Designing a minibinder against a DUF2004 domain protein

A helical phenylalanine, set among acidic residues, marks the binding site on this DUF2004 domain-containing protein from Bacteroidota. The binder is a helical miniprotein of 76 residues. All structures and binding outcomes here are computed predictions, and none is an experimental measurement.

Target sequence: MTIKHFEEIDLNNLSDYYSKEIKLNGNTVNVDLNFDSATLTESDVNNLNNVFNLLQDLLKNSLTWIQQDLRTGVDVQEYINFHLEDFFEEEPEEILVGTDKSLSNQDRFLQTLHVSRIGIYPSTKDNYVVMDYMTNEDLSNYILVINVKSDLNLNYITIES

Starting design: MDKEFKLNRDKVLQYLDDNDMEDFFKYYLKEQAEEKGKDYEDLSDEEYEELLDEYAYGIYNRHLEHLKEQYGLEDL

Structure prediction before any mutation:
């Protein structure tokens, strides 16, 4: 048994942490594995590999969850409005460069988002995958965090810095 | 605010601190003060604490299951 993208790992003597960069849709994404135990079961390895096998679906679903939260939730609205109305209040076009000007500023802001990190925590069920979305990293280091359960369904979205 | 939130208030505040949410909370303060016709710098200590509790309560309600698992929230 091996872990996809991390085939070099000794599954009988795990470190706490492994990290590497991979290319996803033209973006460099940091992927990290976070272990509580020195060993994994076969089921744990299969669940880990399922994340990597479905990674493109997960990326598409996470964007849909962000769009839904913008319409009916709080956290994405707060993240976007903080940027547009406080952090870049004086010049919102600075963060919106290159986006479709026919859209609202909130929808233009969505176009700037990209995943920068995917953290995997195989010992948890509710925050099994953590996806850090960011806007233009030269301009903002605030993070929109997508917490995903082990069944690859959304747990919740939050914000941090 | 319900009794379960008040029992767990300090754990929710720890969540805010652990996730470095100061700038987002400050934006919340500015928005709430503007609705009252003031600058956020003019909020009394009592108004500040009330708004902090309201902000934390919103997070508590939206993220209850996560907070239970990561911060060990107590039930009544």
């Amino acid at each position: 048994m091996t872990i996809k993208h991390f085939e070099e790992i000794d599954l009988n003597n795990l470190s706490d942490y492994y990290s590497k960069e991979i290319k996803l849709n033209g973006n460099t994404v940091n992927v990290d594995l976070n272990f509580d135990s020195a060993t994994l079961t076969e089921s744990d390895v299969n669940n880990l590999n399922n994340v990597f096998n479905l990674l493109q679906d997960l990326l598409k679903n996470s964007l849909t969850w962000i769009q839904q939260d913008l319409r009916t939730g709080v956290d994405v609205q707060e993240y976007i409005n903080f940027h547009l109305e406080d952090f870049f209040e004086e010049e919102p076009e600075e963060i919106l460069v290159g986006t479709d000007k026919s859209l609202s500023n909130q929808d233009r802001f969505l176009q700037t988002l990209h995943v920068s990190r995917i953290g995997i925590y195989p010992s948890t069920k509710d925050n099994y995958v953590v996806m850090d979305y960011m806007t233009n990293e030269d301009l903002s280091n605030y993070i929109l965090v997508i917490n995903v359960k082990s069944d690859l369904n959304l747990n919740y979205i939050t914000i941090e810095s | 605010m319900d009794k379960e939130f008040k029992l767990n208030r300090d754990k929710v505040l720890q969540y805010l601190d652990d996730n470095d949410m100061e700038d987002f909370f400050k934006y919340y303060l500015k928005e709430q003060a503007e609705e009252k016709g003031k600058d956020y710098e003019d909020l009394s200590d009592e108004e500040y604490e009330e708004l902090l509790d309201e902000y934390a309560y919103g997070i508590y309600n939206r993220h209850l299951e996560h907070l239970k698992e990561q911060y060990g929230l107590e039930d009544l």

The target's phenylalanine, F82, starts out in contact with D23, F24 and Y27 of binder helix 2. Binder helix 3 runs from the target's V74, D75 and E78 to Y156, at the start of a neighbouring strand. The end of binder helix 1 and the following loop meet the target's last residue, S161. All replacements are in the binder, and each round modifies the running best and is compared with it.

Round 1. With H66R and L76F, the modelled interface deteriorates. In helix 3, H66 hydrogen-bonds to the target's N127 and Y156. Arginine keeps contact with Y156 but trades those bonds for one to T158 and a salt bridge with E160, while binder F24 exchanges contact with E160 for E78. Position 76, at the binder's tail, has no lasting target contact in either form. The effects cannot be separated, but a new salt bridge evidently does not guarantee a gain.

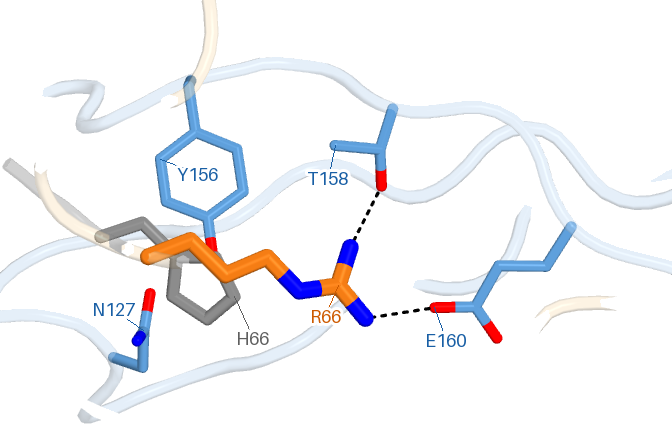
H66R near target N127, Y156, T158 and E160, with the old side chain gray, the new one orange and target residues blue. Each close-up shows one of several predicted models, with close polar atoms joined by dashes; the discussion ignores those that don't recur across predictions.

Round 2. M21W and Y27E together cause a large deterioration, and the binder can no longer be placed reliably. Both lie in helix 2, where M21 touches the target's I159 and Y27 lies across N81, F82, E85 and D86. Glutamate removes a broad ring and brings negative charge to an acidic patch, while tryptophan may be too bulky beside I159. Either could be responsible.

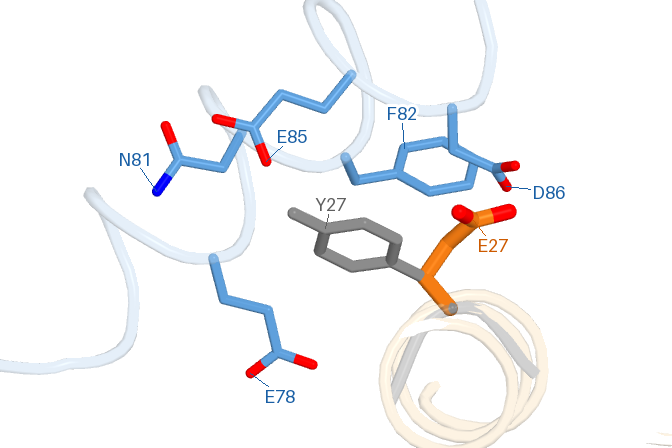
Y27E, laid onto the earlier pose, with target E78, N81, F82, E85 and D86.

Round 3. N19L and D20G improve the modelled interface, and this design becomes the running best. Both positions, where helix 1 gives way to a loop, keep their backbone hydrogen bonds to the target's S161, and leucine adds contact with E160. Binder H63 gains a bond to the backbone of target I157, binder Y15 loses its bond to T158, and F24 exchanges E160 for E78. Glycine may ease the turn and removes a negative charge near E160, but neither replacement is tested alone.

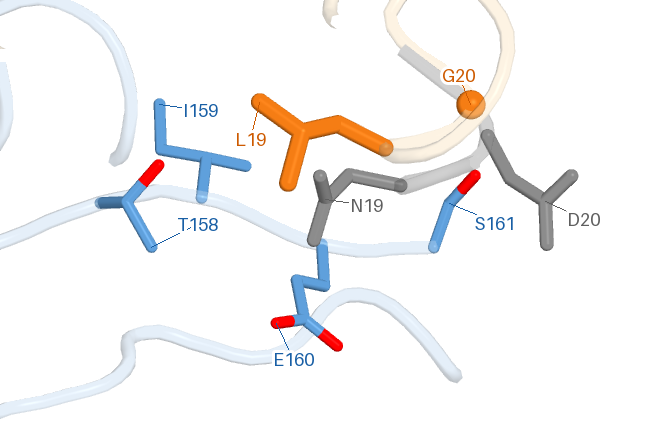
N19L and D20G beside target T158, I159, E160 and S161.

Round 4. L19A leaves the modelled interface about level, so leucine stays. Alanine loses the contact with target E160 but preserves the backbone bond to S161, and binder H63 switches its hydrogen bond from I157 to D75. The large side chain at position 19 therefore appears dispensable.

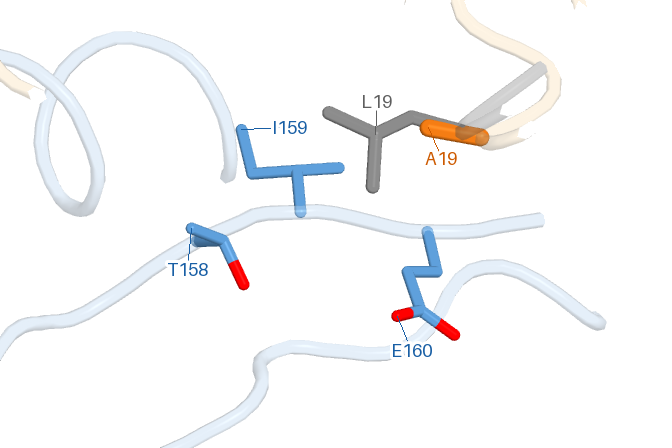
L19A beside target T158, I159 and E160.

Round 5. After H63Y and E65Q, both in helix 3, the modelled interface deteriorates sharply, with no dependable binding arrangement. H63 had rested against the target's Y156 and T158 while bonding to the I157 backbone, whereas E65 had no persistent contact. That makes position 63 the likelier cause, although this pair cannot establish it.

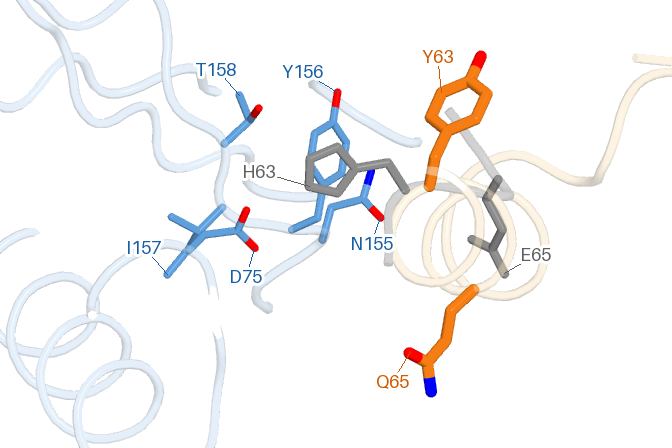
H63Y and E65Q, laid onto the earlier pose, with target D75, N155, Y156, I157 and T158.

Round 6. Combining Y60F with H63Y also brings a large deterioration and leaves the binder's position uncertain. Y60, in helix 3, makes no regular contact with the target, and phenylalanine removes only its hydroxyl. Suspicion again falls on the loss of the histidine beside the target strand.

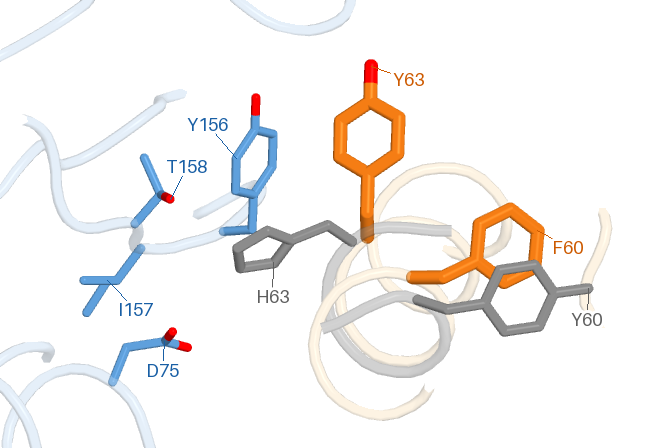
H63Y and Y60F, laid onto the earlier pose, with target D75, Y156, I157 and T158.

Round 7. F24Y with E69S makes the modelled interface much poorer, and no trustworthy complex emerges. Binder F24 sits among the target's E78, Y79, F82, Y142 and I159, a largely nonpolar pocket where an added hydroxyl may lack room or a partner. Serine removes the charge of E69, in helix 3, from beside the target's like-charged D126. That should be benign electrostatically, but its effect is not isolated.

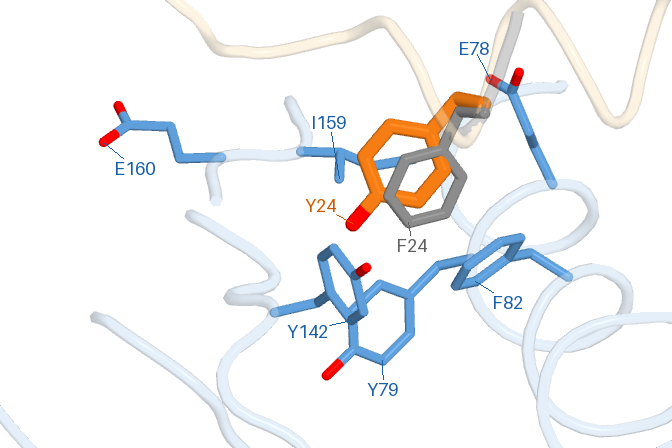
F24Y, laid onto the earlier pose, with target E78, Y79, F82, Y142, I159 and E160.

Round 8. A large deterioration follows F24W and Y55F, again without a reliable placement. Tryptophan may overfill the pocket that holds F24. Phenylalanine at position 55, in helix 3, cannot make the tyrosine's hydrogen bond to target E78. Either change, or both, could account for the result.

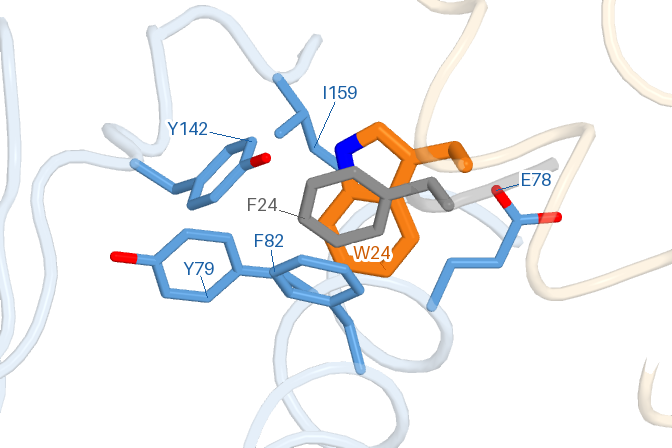
F24W with target E78, Y79, F82, Y142 and I159.

Round 9. Y27F makes no appreciable difference to the modelled interface and is not carried forward. The hydrogen bond to target E85 disappears, but the ring still covers N81, F82, E85 and D86. This suggests that the ring's surface matters more than its hydroxyl.

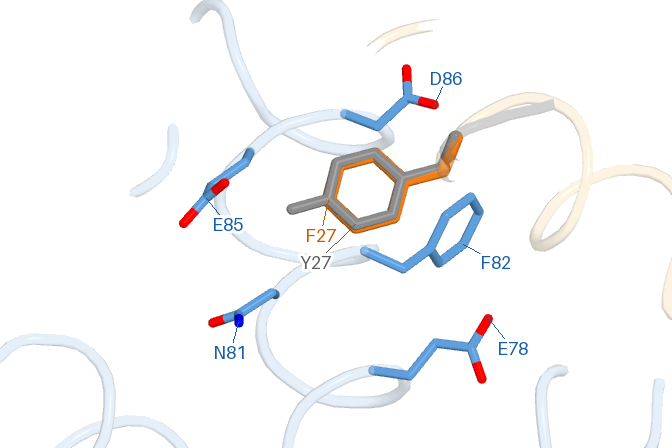
Y27F with target E78, N81, F82, E85 and D86.

Round 10. With H63Y alone, the modelled interface deteriorates greatly and the binding arrangement is unresolved. This replacement is thus enough to explain rounds 5 and 6. Histidine's compact ring lies against target Y156 and T158 and offers a nitrogen to the I157 backbone, a geometry that the longer tyrosine probably cannot reproduce.

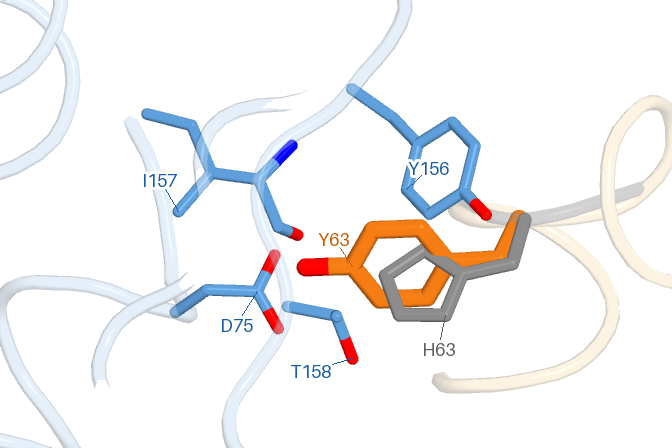
H63Y, laid onto the earlier pose, with target D75, Y156, I157 and T158.

Round 11. Under Y15M, the modelled interface deteriorates. Y15, in helix 1, only grazes the target's Y156 and T158, and methionine makes no sustained contact. Binder H63 also loses contact with T158, and F24 exchanges E78 for E160. The tyrosine may help to position these more central residues.

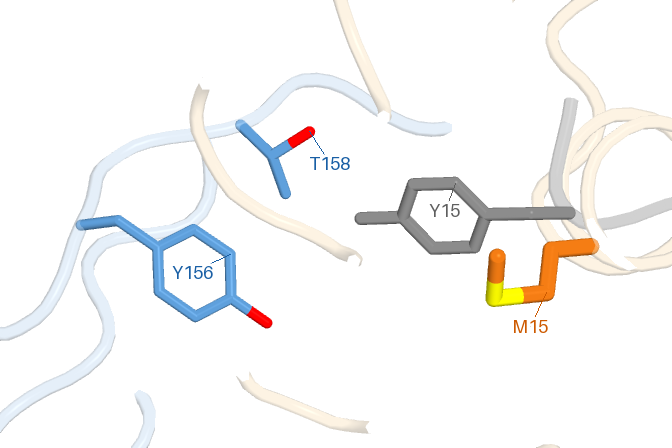
Y15M near target Y156 and T158.

Round 12. G20H and D23L produce a severe deterioration, leaving no credible model of the complex. D23, in helix 2, touches target F82 and hydrogen-bonds to Y142, a bond that a leucine side chain cannot make. Histidine could disturb the loop whose backbone holds S161. Their separate contributions are unknown.

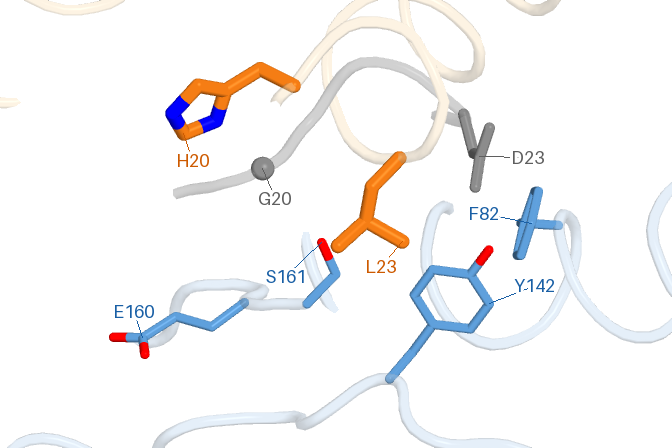
D23L and G20H, laid onto the earlier pose, with target F82, Y142, E160 and S161.

Round 13. With I59S, the modelled interface improves, giving a new running best. Neither residue has a steady hold on the target. One helical turn away, however, binder H63 gains a hydrogen bond to target D75 while keeping its bond to I157. The smaller, polar serine may let the histidine reach both partners, which would make the benefit indirect.

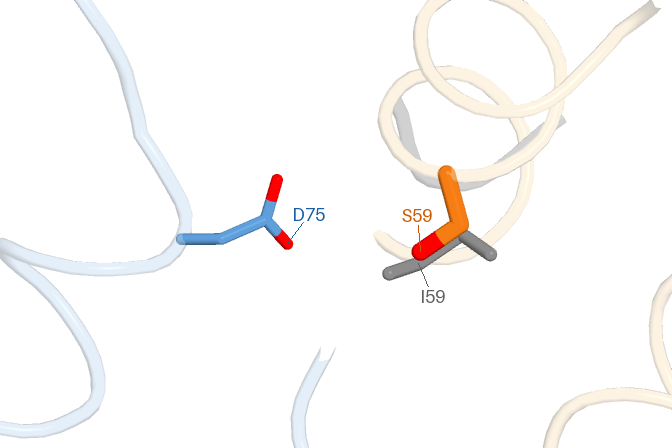
I59S near target D75.

Round 14. L19G causes the modelled interface to deteriorate substantially. The backbone bond to target S161 survives and the E160 contact is lost. Alanine loses the same contact without penalty in round 4, so contacts alone do not explain this. A second glycine next to G20 may make the end of helix 1 too flexible.

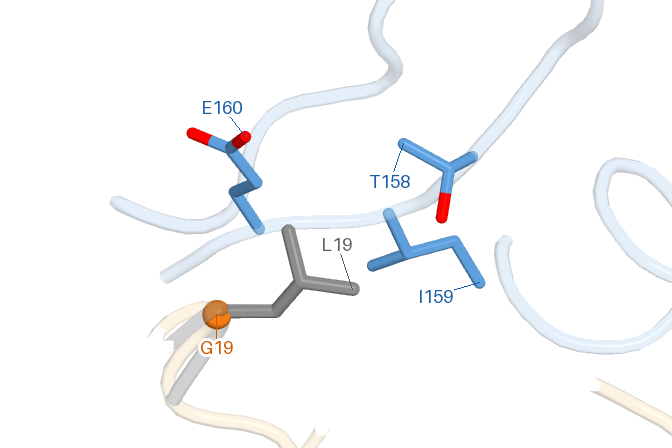
L19G beside target T158, I159 and E160.

Round 15. H63Y and E65Q, now alongside S59, again bring a large deterioration. This time the binder is placed: Y63 hydrogen-bonds to target D75 and T158 and touches Y156, while Q65 has no lasting contact. The bond to the I157 backbone is absent, but round 4 tolerates its loss, so tyrosine's size and shape are the more plausible problem.

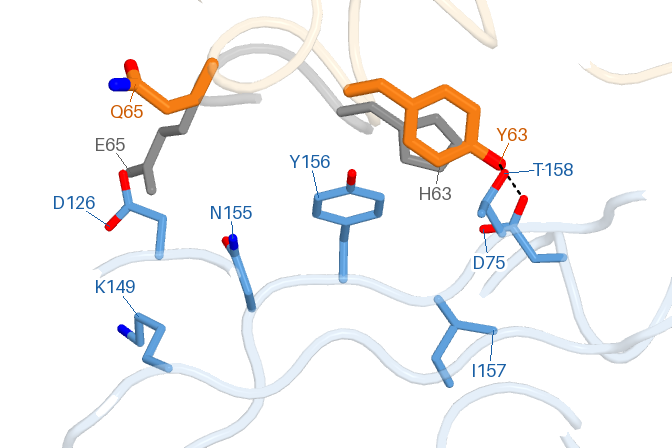
H63Y and E65Q with target D75, D126, K149, N155, Y156, I157 and T158.

Round 16. The modelled interface holds roughly steady with H66V, and histidine is retained. Valine still rests against target Y156 but cannot hydrogen-bond to it. Nonpolar contact with that ring appears sufficient at this position.

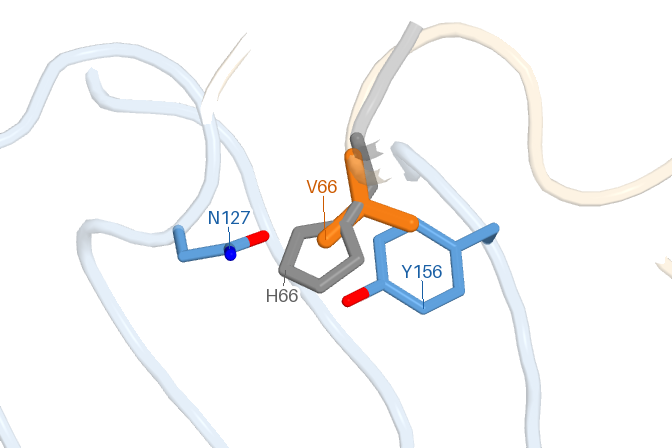
H66V near target N127 and Y156.

Round 17. F24L with E69I leads to a steep deterioration. Leucine keeps contact with target E78, F82, Y142 and I159 but no longer reaches Y79, suggesting an underfilled pocket. Isoleucine still touches D126 and removes the like-charge pairing. Any benefit from that does not rescue the design, and neither replacement can be blamed alone.

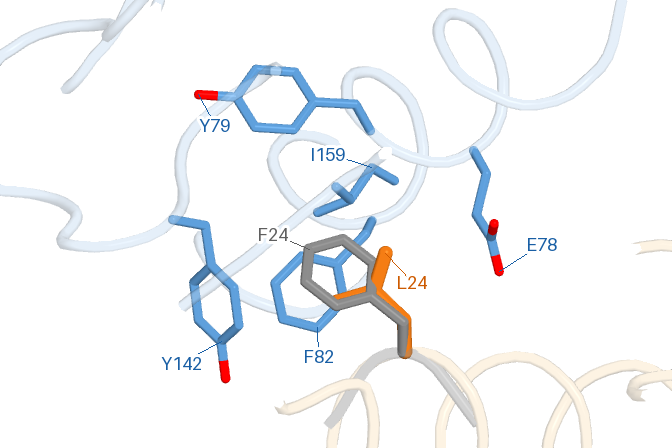
F24L with target E78, Y79, F82, Y142 and I159.

Round 18. With A56L, the modelled interface deteriorates by a wide margin. Position 56, in helix 3, has no consistent target contact before or after, yet binder H63 loses its bond to D75 and its contact with T158. The larger side chain may disturb the binder's own packing and shift the helix.

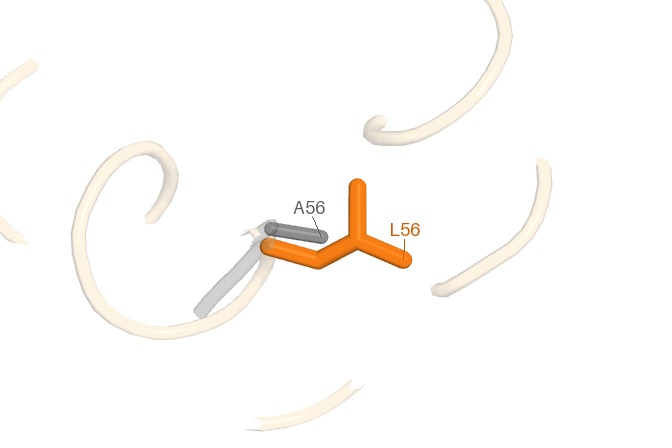
A56L, with no target residue close enough to be drawn.

The best design overall comes from round 13 and carries N19L, D20G and I59S. Its modelled interface is a large improvement on the start and is predicted with confidence.

Final design: MDKEFKLNRDKVLQYLDDLGMEDFFKYYLKEQAEEKGKDYEDLSDEEYEELLDEYAYGSYNRHLEHLKEQYGLEDL

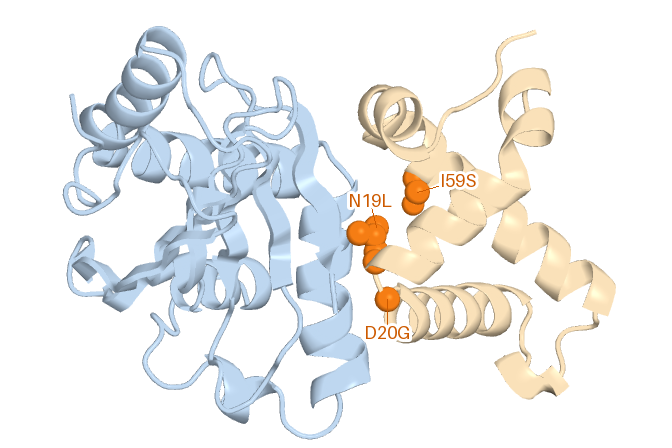
The final complex, with the target pale blue, the binder pale orange and side chains that differ from the start as orange spheres.

The predictions favor two anchors on this target. One is binder F24, in the pocket formed by target E78, Y79, F82, Y142 and I159. Every design with tyrosine, tryptophan or leucine there fares much worse, though each carries a second replacement. The other is binder H63, which links target D75 to the Y156–T158 strand and is best supported by a small, polar S59, with A56 and Y15 left in place.

Around these anchors, the models favor an aromatic ring at binder position 27 over target F82, histidine or valine at 66 against Y156, and leucine or alanine at 19 followed by G20, holding S161 through the backbone. The best design also keeps binder M21 against I159, hydrogen bonds from D23 to Y142 and from Y55 to E78, and salt bridges from K30 to D86 and from R62 to D75, although none is tested alone. The clearest choices to avoid, according to the predictions, are tyrosine at 63, glycine at 19, leucine at 56 and, less severely, methionine at 15.